Q: The target is a carboxypeptidase regulatory-like domain-containing protein from Bacteroidota.

Target sequence: MLRLNKSLKLVIVTVLILNGASCTKPAGPGGRATVKGKVYAYDFDNTQRYIVSKGYSSAENVYICYGNNSVVGNDVKTSTDGSFEFRYLNKGHYKVFVNSVDTAIKVKGNNTKIPVIKEFDITATSQTIDLGDITINK

Starting nanobody, numbered sequentially along the chain: QVQLQESGGGLVQPGGSLRLSCAASGFTSSITLLRWYRQAPGEEREFVAFILRRSTLTNYADSVKGRFTISRDNGKNTLYLQMNSLKPEDTAVYFCVATDSDNKDSWGQGTQVTVSS

In silico complex, binder last:
Amino acid sequence: MLRLNKSLKLVIVTVLILNGASCTKPAGPGGRATVKGKVYAYDFDNTQRYIVSKGYSSAENVYICYGNNSVVGNDVKTSTDGSFEFRYLNKGHYKVFVNSVDTAIKVKGNNTKIPVIKEFDITATSQTIDLGDITINK
Amino acid sequence: QVQLQESGGGLVQPGGSLRLSCAASGFTSSITLLRWYRQAPGEEREFVAFILRRSTLTNYADSVKGRFTISRDNGKNTLYLQMNSLKPEDTAVYFCVATDSDNKDSWGQGTQVTVSS
Repeated sequence: MLRLNKSLKLVIVTVLILNGASCTKPAGPGGRATVKGKVYAYDFDNTQRYIVSKGYSSAENVYICYGNNSVVGNDVKTSTDGSFEFRYLNKGHYKVFVNSVDTAIKVKGNNTKIPVIKEFDITATSQTIDLGDITINK
Repeated sequence: QVQLQESGGGLVQPGGSLRLSCAASGFTSSITLLRWYRQAPGEEREFVAFILRRSTLTNYADSVKGRFTISRDNGKNTLYLQMNSLKPEDTAVYFCVATDSDNKDSWGQGTQVTVSS
């Protein structure tokens, strides 16, 4: 079973890039703030009906979008304990997301993805934001 | 907990249009993703579209691209599906789904759409 087309259909970020106007320290890299969290995964059987294991997910891709940008600004992989961080951020608005299998589709071998999203604001220059657990299905 | 109620389904001729609504109540502040699914009798449930709660990012199933438009009104806690150029194969029960930041889903009861000549 190869549902690579469904993974290609997973678009968390649509191209609508705001630019042109000069920006005073926009959201994104160049600051001193940090966001962190962990990714917790439920592994489902191939019917998407039963959980076969669960735990913090290592080497999981985590994505960040800066401000109003619809394109991914950066990505990291989770550590062995499921943790991740993005450092050196300016004040501003952010989205962090991880792709999850869409378990609402009960087709054998389904690998369709949906985003699990945490939104937050950095309002201080040295702020650390802890998003807690981002829970996904695999 | 989020409660969802769909409306706007009905009978329409091929080529016609319908607009589905999904009103959300309860702890709606936790919603990050709003979705439409459909299911015809005897078939598996199928994805239709999603929209992020706090951006204009959308995604559509290939079978509905260009004909359907998902949208939301956060002030009214309402999700919409504008369905144009309807075909008999669009006949199904349509469900709205709200997904929270913990990846937990709340489902509506569904609304029937029937496209027939």

A: Every structure and binding effect described here is a computed prediction, not a measurement.

Q: What does L57R do in the nanobody's CDR2?

A: Leu57 has no consistent contact with the target. With arginine there, computed binding goes up, and this variant becomes the parent sequence, the one on which further substitutions are made. Arg57 rests against the target's Ser70 and forms a hydrogen bond to its backbone. The longer, polar side chain probably helps by reaching a loop that leucine leaves unused.

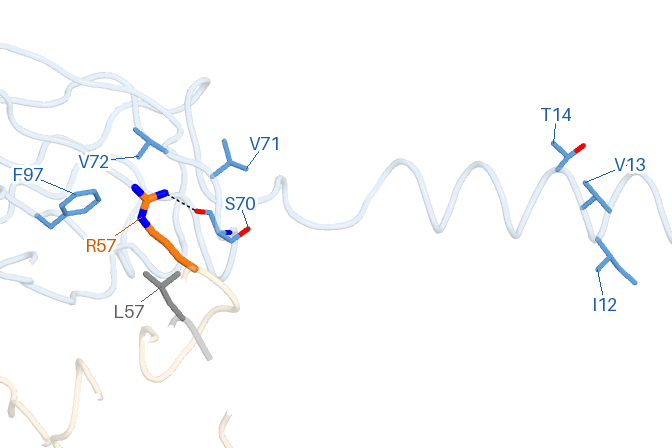
L57R is shown with the old side chain in gray, the new one in orange, and target residues including Ser70, Val72 and Phe97 in blue. In every panel, a dashed line is a polar contact in that particular model; the description keeps to bonds found in a majority of the models.

Q: What about T32I, in CDR1?

A: Thr32 only grazes the target's Ile117 and Glu119. Computed binding goes down, so threonine stays. Ile32 does settle against Ile117, and the contacts don't explain the loss. One possibility is that a wholly nonpolar side chain is a poorer neighbor for charged Glu119.

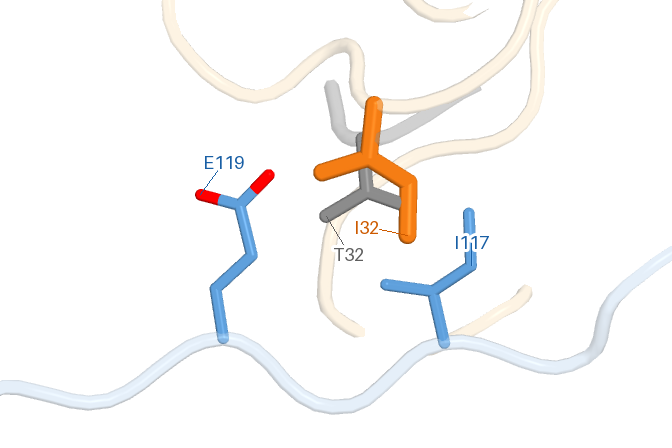
T32I is shown beside the target's Ile117 and Glu119.

Q: How does R57H compare with the parent sequence?

A: Arg57 lies against the target's Ser70 and hydrogen-bonds to its backbone. Histidine leaves computed binding essentially unchanged, and the parent sequence keeps arginine. His57 still meets Ser70 but lacks the hydrogen bond, which suggests that contact with this loop matters more than that particular bond.

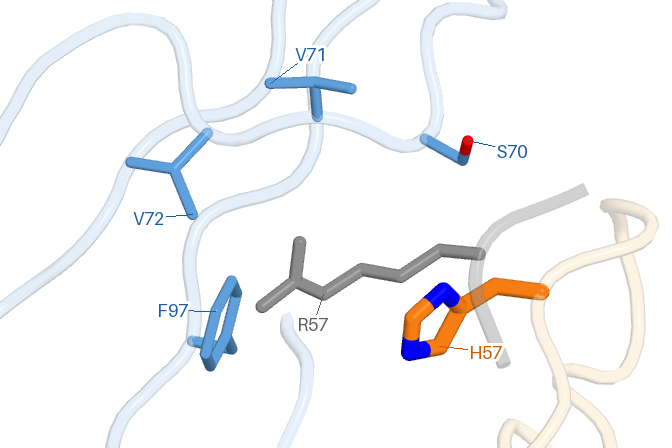
R57H appears with the target's Ser70, Val71, Val72 and Phe97.

Q: And the same exchange in CDR1, R35H?

A: Arg35 leans on the target's Ile114, and in the starting design it also forms a salt bridge with the target's Asp102. Computed binding drops sharply, and the substitution is discarded. The variant has no reliably predicted binding position, so its contacts can't be described. Histidine is shorter and mostly neutral, and probably cannot replace arginine's reach and charge.

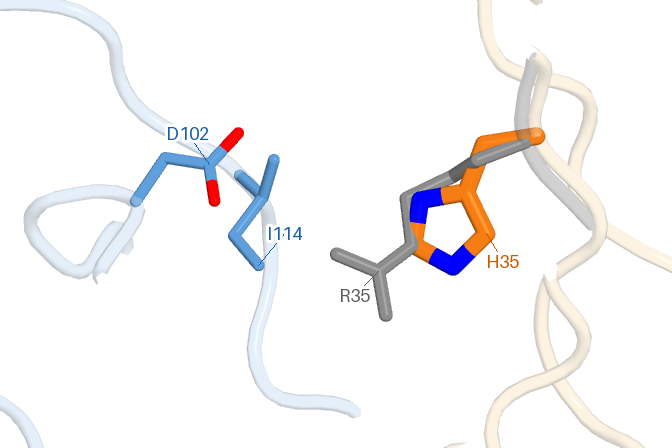
R35H is overlaid on the parent sequence's pose, near the target's Asp102 and Ile114.

Q: What happens with S55L, in CDR2?

A: Ser55 lightly brushes the target's Asn68, Ser70 and Lys95. Leucine sends computed binding far down and is not kept. No dependable structure of the complex emerges, but a bulky hydrophobic side chain plausibly fits badly so close to these polar residues.

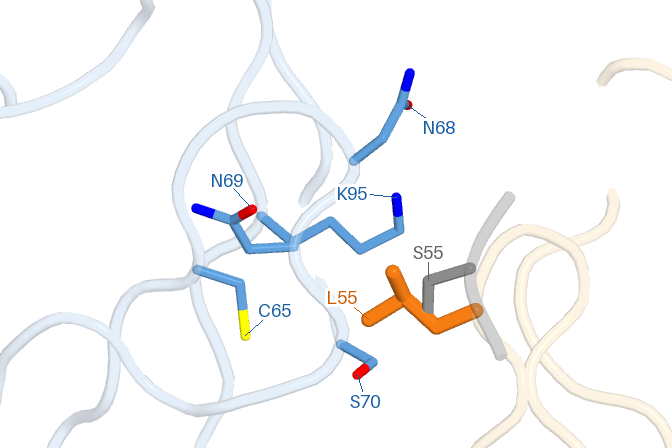
S55L is shown with target residues including Asn68, Ser70 and Lys95.

Q: What about its neighbor, with R54F?

A: Arg54 makes a salt bridge with the target's Glu119. Computed binding goes down in this variant, so arginine remains. Phe54 still lies against Glu119, but an uncharged ring cannot pair with a carboxylate as arginine does, which is the likely cost.

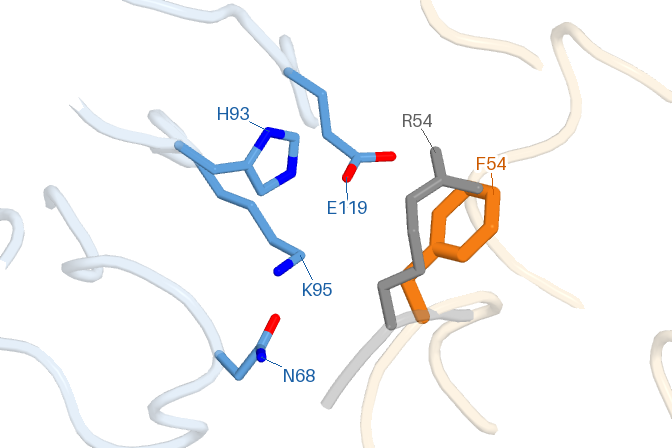
R54F appears among the target's Asn68, His93, Lys95 and Glu119.

Q: How does T56W fare in the same loop?

A: Thr56 has only a glancing contact with the target's Ser70. There is a large fall in computed binding, and the parent sequence stands. The variant cannot be placed on the target with any certainty. Tryptophan may be too large for this spot, or may distort CDR2.

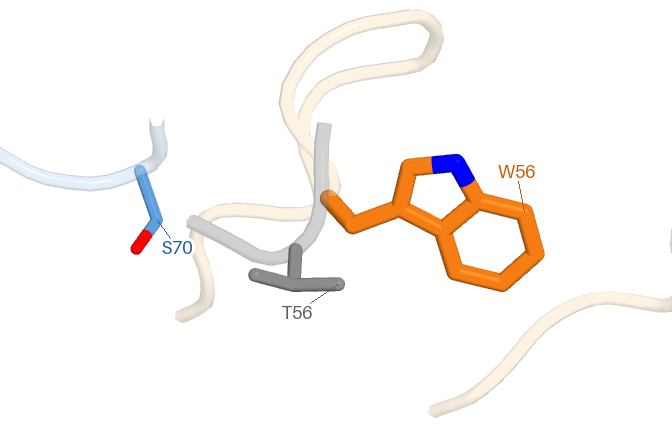
T56W is superimposed on the parent sequence's pose, beside the target's Ser70.

Q: What does S55G do?

A: It replaces the serine that skims the target's Asn68, Ser70 and Lys95. Computed binding goes up, and S55G joins L57R in the parent sequence. Gly55 makes no persistent contact, and the binder's Leu52 loses its contact with the target's Ile117, so the contacts don't account for the gain. Given the leucine result at position 55, the loop may benefit from less bulk there, or from the backbone shapes glycine allows.

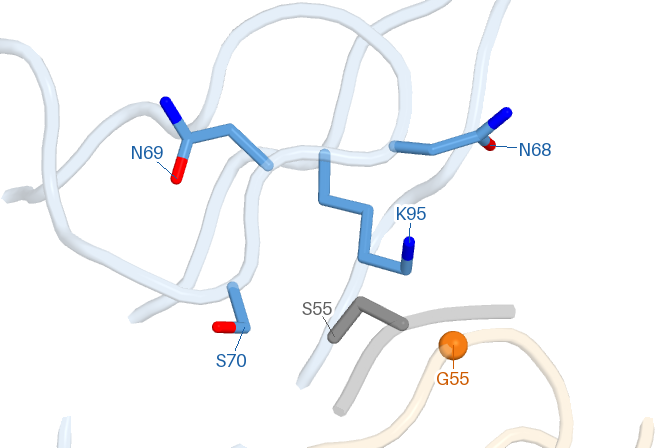
S55G is shown near the target's Asn68, Asn69, Ser70 and Lys95.

Q: What if L52F, R53S and T56D are made together in CDR2?

A: Beforehand, Leu52 sits against the target's Lys95, Arg53 has no regular partner on the target, and Thr56 just reaches the target's Ser70. The combination raises computed binding, and all three enter the parent sequence.

Phe52 spreads across the target's Ser70, Lys95, Phe97, Pro115 and Ile117, and the binder's Leu33 gains contact with Ile117 too. Ser53 only grazes the target's Glu119, as Asp56 does Ser70. The aromatic ring, covering a largely hydrophobic patch on the target's strands, is a plausible contributor, but this variant alone can't separate the three substitutions.

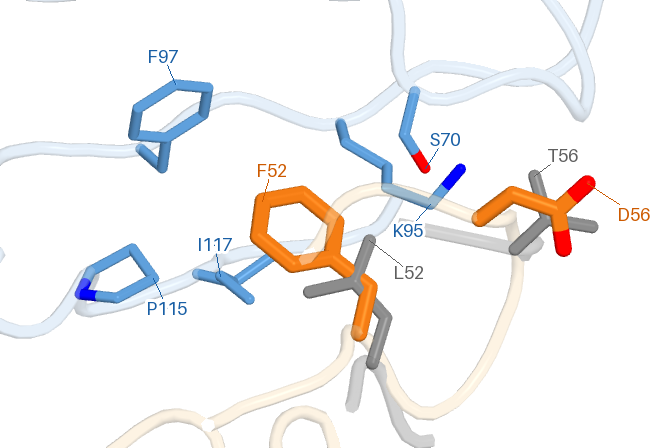
L52F and T56D are shown with the target's Ser70, Lys95, Phe97, Pro115 and Ile117.

Q: And the combination of T32V, F52L and G55S?

A: Thr32 now rests on the target's Ile117, Phe52 covers the patch just described, and Gly55 faintly touches the target's Asn68 and Ser70. Computed binding goes down steeply, and none of the three is kept. There is no trustworthy bound structure to inspect. Losing the ring and restoring serine could both hurt, but their effects can't be told apart from valine's.

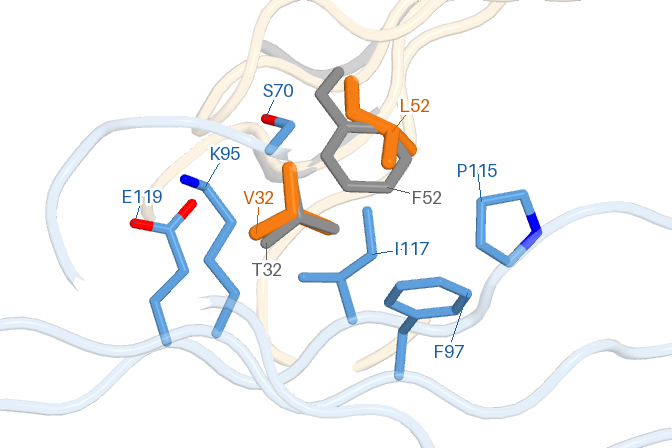
F52L and T32V are overlaid on the parent sequence's pose, with target residues including Phe97, Pro115, Ile117 and Glu119.

Q: What does F52L do by itself?

A: Phe52 contacts the target's Ser70, Lys95, Phe97, Pro115 and Ile117. With leucine, computed binding falls a long way, so phenylalanine stays. Leu52 no longer reaches Phe97 and only skims the others, while the binder's Leu33 loses contact with Ile117. This isolates position 52: with Ser53 and Asp56 present, phenylalanine matters greatly, probably because its broad, flat ring spans a surface that leucine cannot.

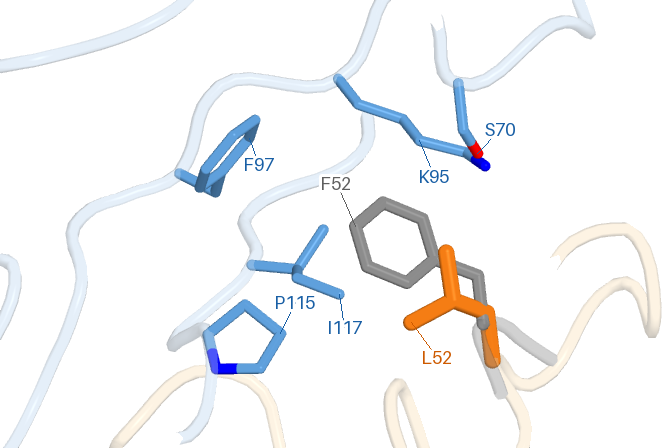
F52L appears against the target's Ser70, Lys95, Phe97, Pro115 and Ile117.

Q: How about F52V and N59F in CDR2, together with S101T in CDR3?

A: Phe52 occupies the same patch, while Asn59 has slight contact with the target's Lys113, and Ser101 with its Lys118. Computed binding is much lower, and the parent sequence is retained. The predictions give no convincing arrangement of the complex. Valine is smaller even than leucine, so lost packing at position 52 is a reasonable suspect, though either of the other substitutions could contribute.

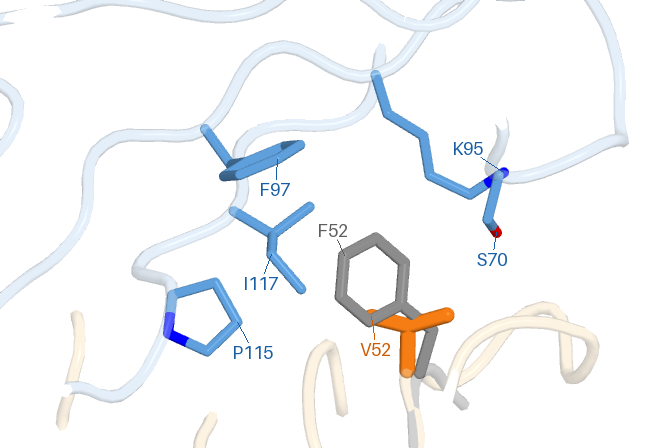
F52V is laid onto the parent sequence's pose, with target residues including Lys95, Phe97, Pro115 and Ile117.

Q: What comes of N103T, in CDR3?

A: Asn103 lies against the target's Val116. Computed binding holds about level, and asparagine is kept. Thr103 touches Val116 more lightly, which suggests that close packing here is not essential.

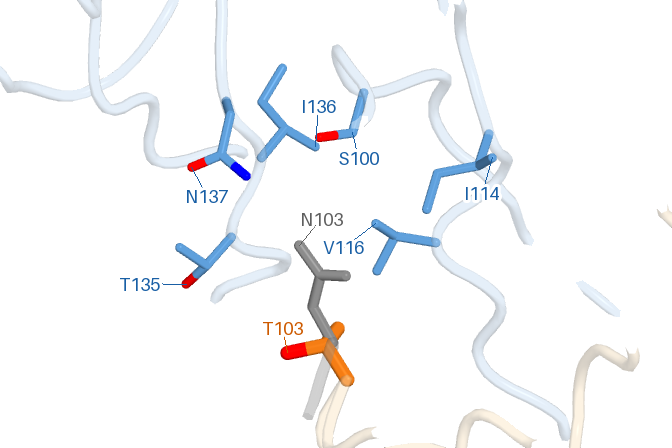
N103T is shown with target residues including Ile114, Val116 and Thr135.

Q: What about R35Q, in CDR1?

A: In the current parent sequence, Arg35 forms a salt bridge with the target's Asp102 and rests on its Ile114. Glutamine takes computed binding sharply down and is not adopted. Where this variant would sit is uncertain. Glutamine and histidine can both form hydrogen bonds, yet neither stands in for arginine, so the position probably needs its length, its positive charge, or both.

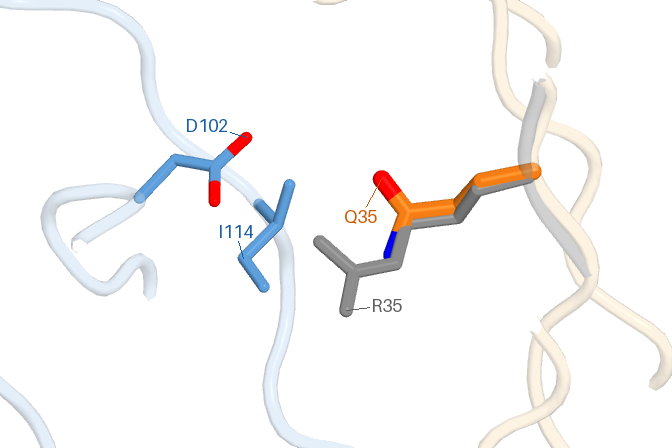
R35Q is superimposed on the parent sequence's pose, beside the target's Asp102 and Ile114.

Q: How does F52Y fare?

A: Phe52 lies across the target's Ser70, Lys95, Phe97, Pro115 and Ile117. Computed binding goes down, though less than with leucine, and phenylalanine remains. Tyr52 keeps those contacts except Phe97, and the binder's Leu33 comes away from Ile117.

Polar contacts appear elsewhere: the binder's Arg54 hydrogen-bonds to the target's His93, and the binder's Asp56 gains a hydrogen bond to Ser70 and a salt bridge with Lys95. The added hydroxyl may shift the ring and its loop, with the new bonds failing to make up for the lost hydrophobic packing.

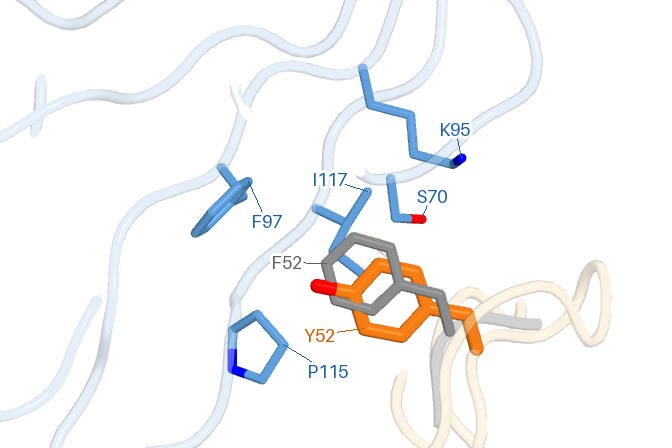
F52Y is shown with the target's Ser70, Lys95, Phe97, Pro115 and Ile117.

Q: And F52N?

A: This replaces the same ring over the target's Phe97, Pro115, Ile117 and their neighbors. The drop in computed binding is large, so the parent sequence is unchanged. No reliable binding position is predicted. A small polar amide presumably offers neither the area nor the hydrophobic surface this patch suits.

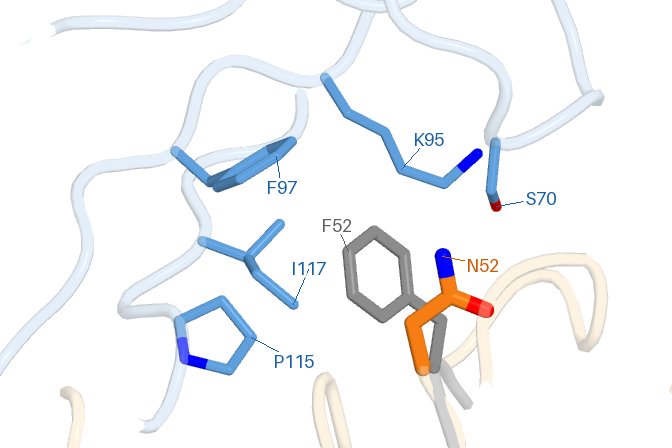
F52N is overlaid on the parent sequence's pose, with target residues including Phe97, Pro115 and Ile117.

Q: Which design is best overall?

A: It is the one carrying L52F, R53S, S55G, T56D and L57R, all in CDR2. Its computed binding is far above that of the starting nanobody, and its interface is predicted with confidence.

Final sequence: QVQLQESGGGLVQPGGSLRLSCAASGFTSSITLLRWYRQAPGEEREFVAFIFSRGDRTNYADSVKGRFTISRDNGKNTLYLQMNSLKPEDTAVYFCVATDSDNKDSWGQGTQVTVSS

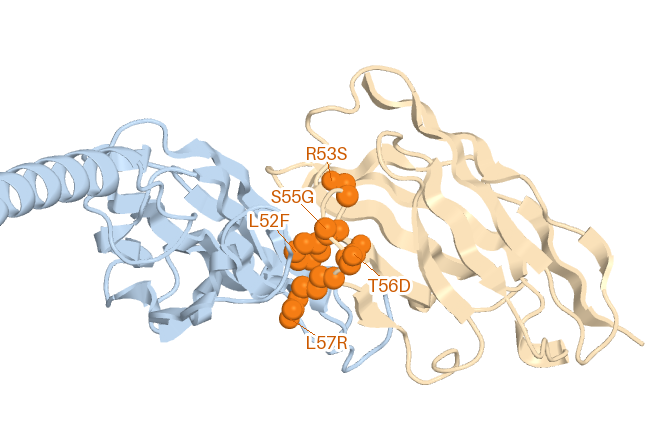
The whole final complex is shown with the target in pale blue, the binder in pale orange, and side chains that differ from the start as orange spheres.

Q: What does this target want from a binder?

A: The predictions most strongly favor phenylalanine at binder position 52, covering the target's Phe97, Pro115 and Ile117, and arginine at 35, pairing with the target's Asp102 beside Ile114. They also favor arginine at 54 for the target's Glu119, glycine at 55, and a side chain at 57 that reaches the target's Ser70, where arginine and histidine do about equally well.

In the rest of the modelled interface, the binder's Thr32, Leu33 and Phe50 line the target strand from Ile114 to Ile117. Its framework residues Tyr37, Glu44, Arg45, Phe47 and Trp107 meet the target loop from Asp102 to Thr112. Of these, only Thr32 is varied, so the others' preferences are unknown. Binder position 103 accepts asparagine or threonine.

The predictions argue against smaller or more polar side chains at 52, giving up arginine at 35 or 54, isoleucine at 32, and bulky hydrophobic residues at 55 or 56. They favor hydrophobic bulk over the target's strands and small or polar side chains beside its Ser70 loop.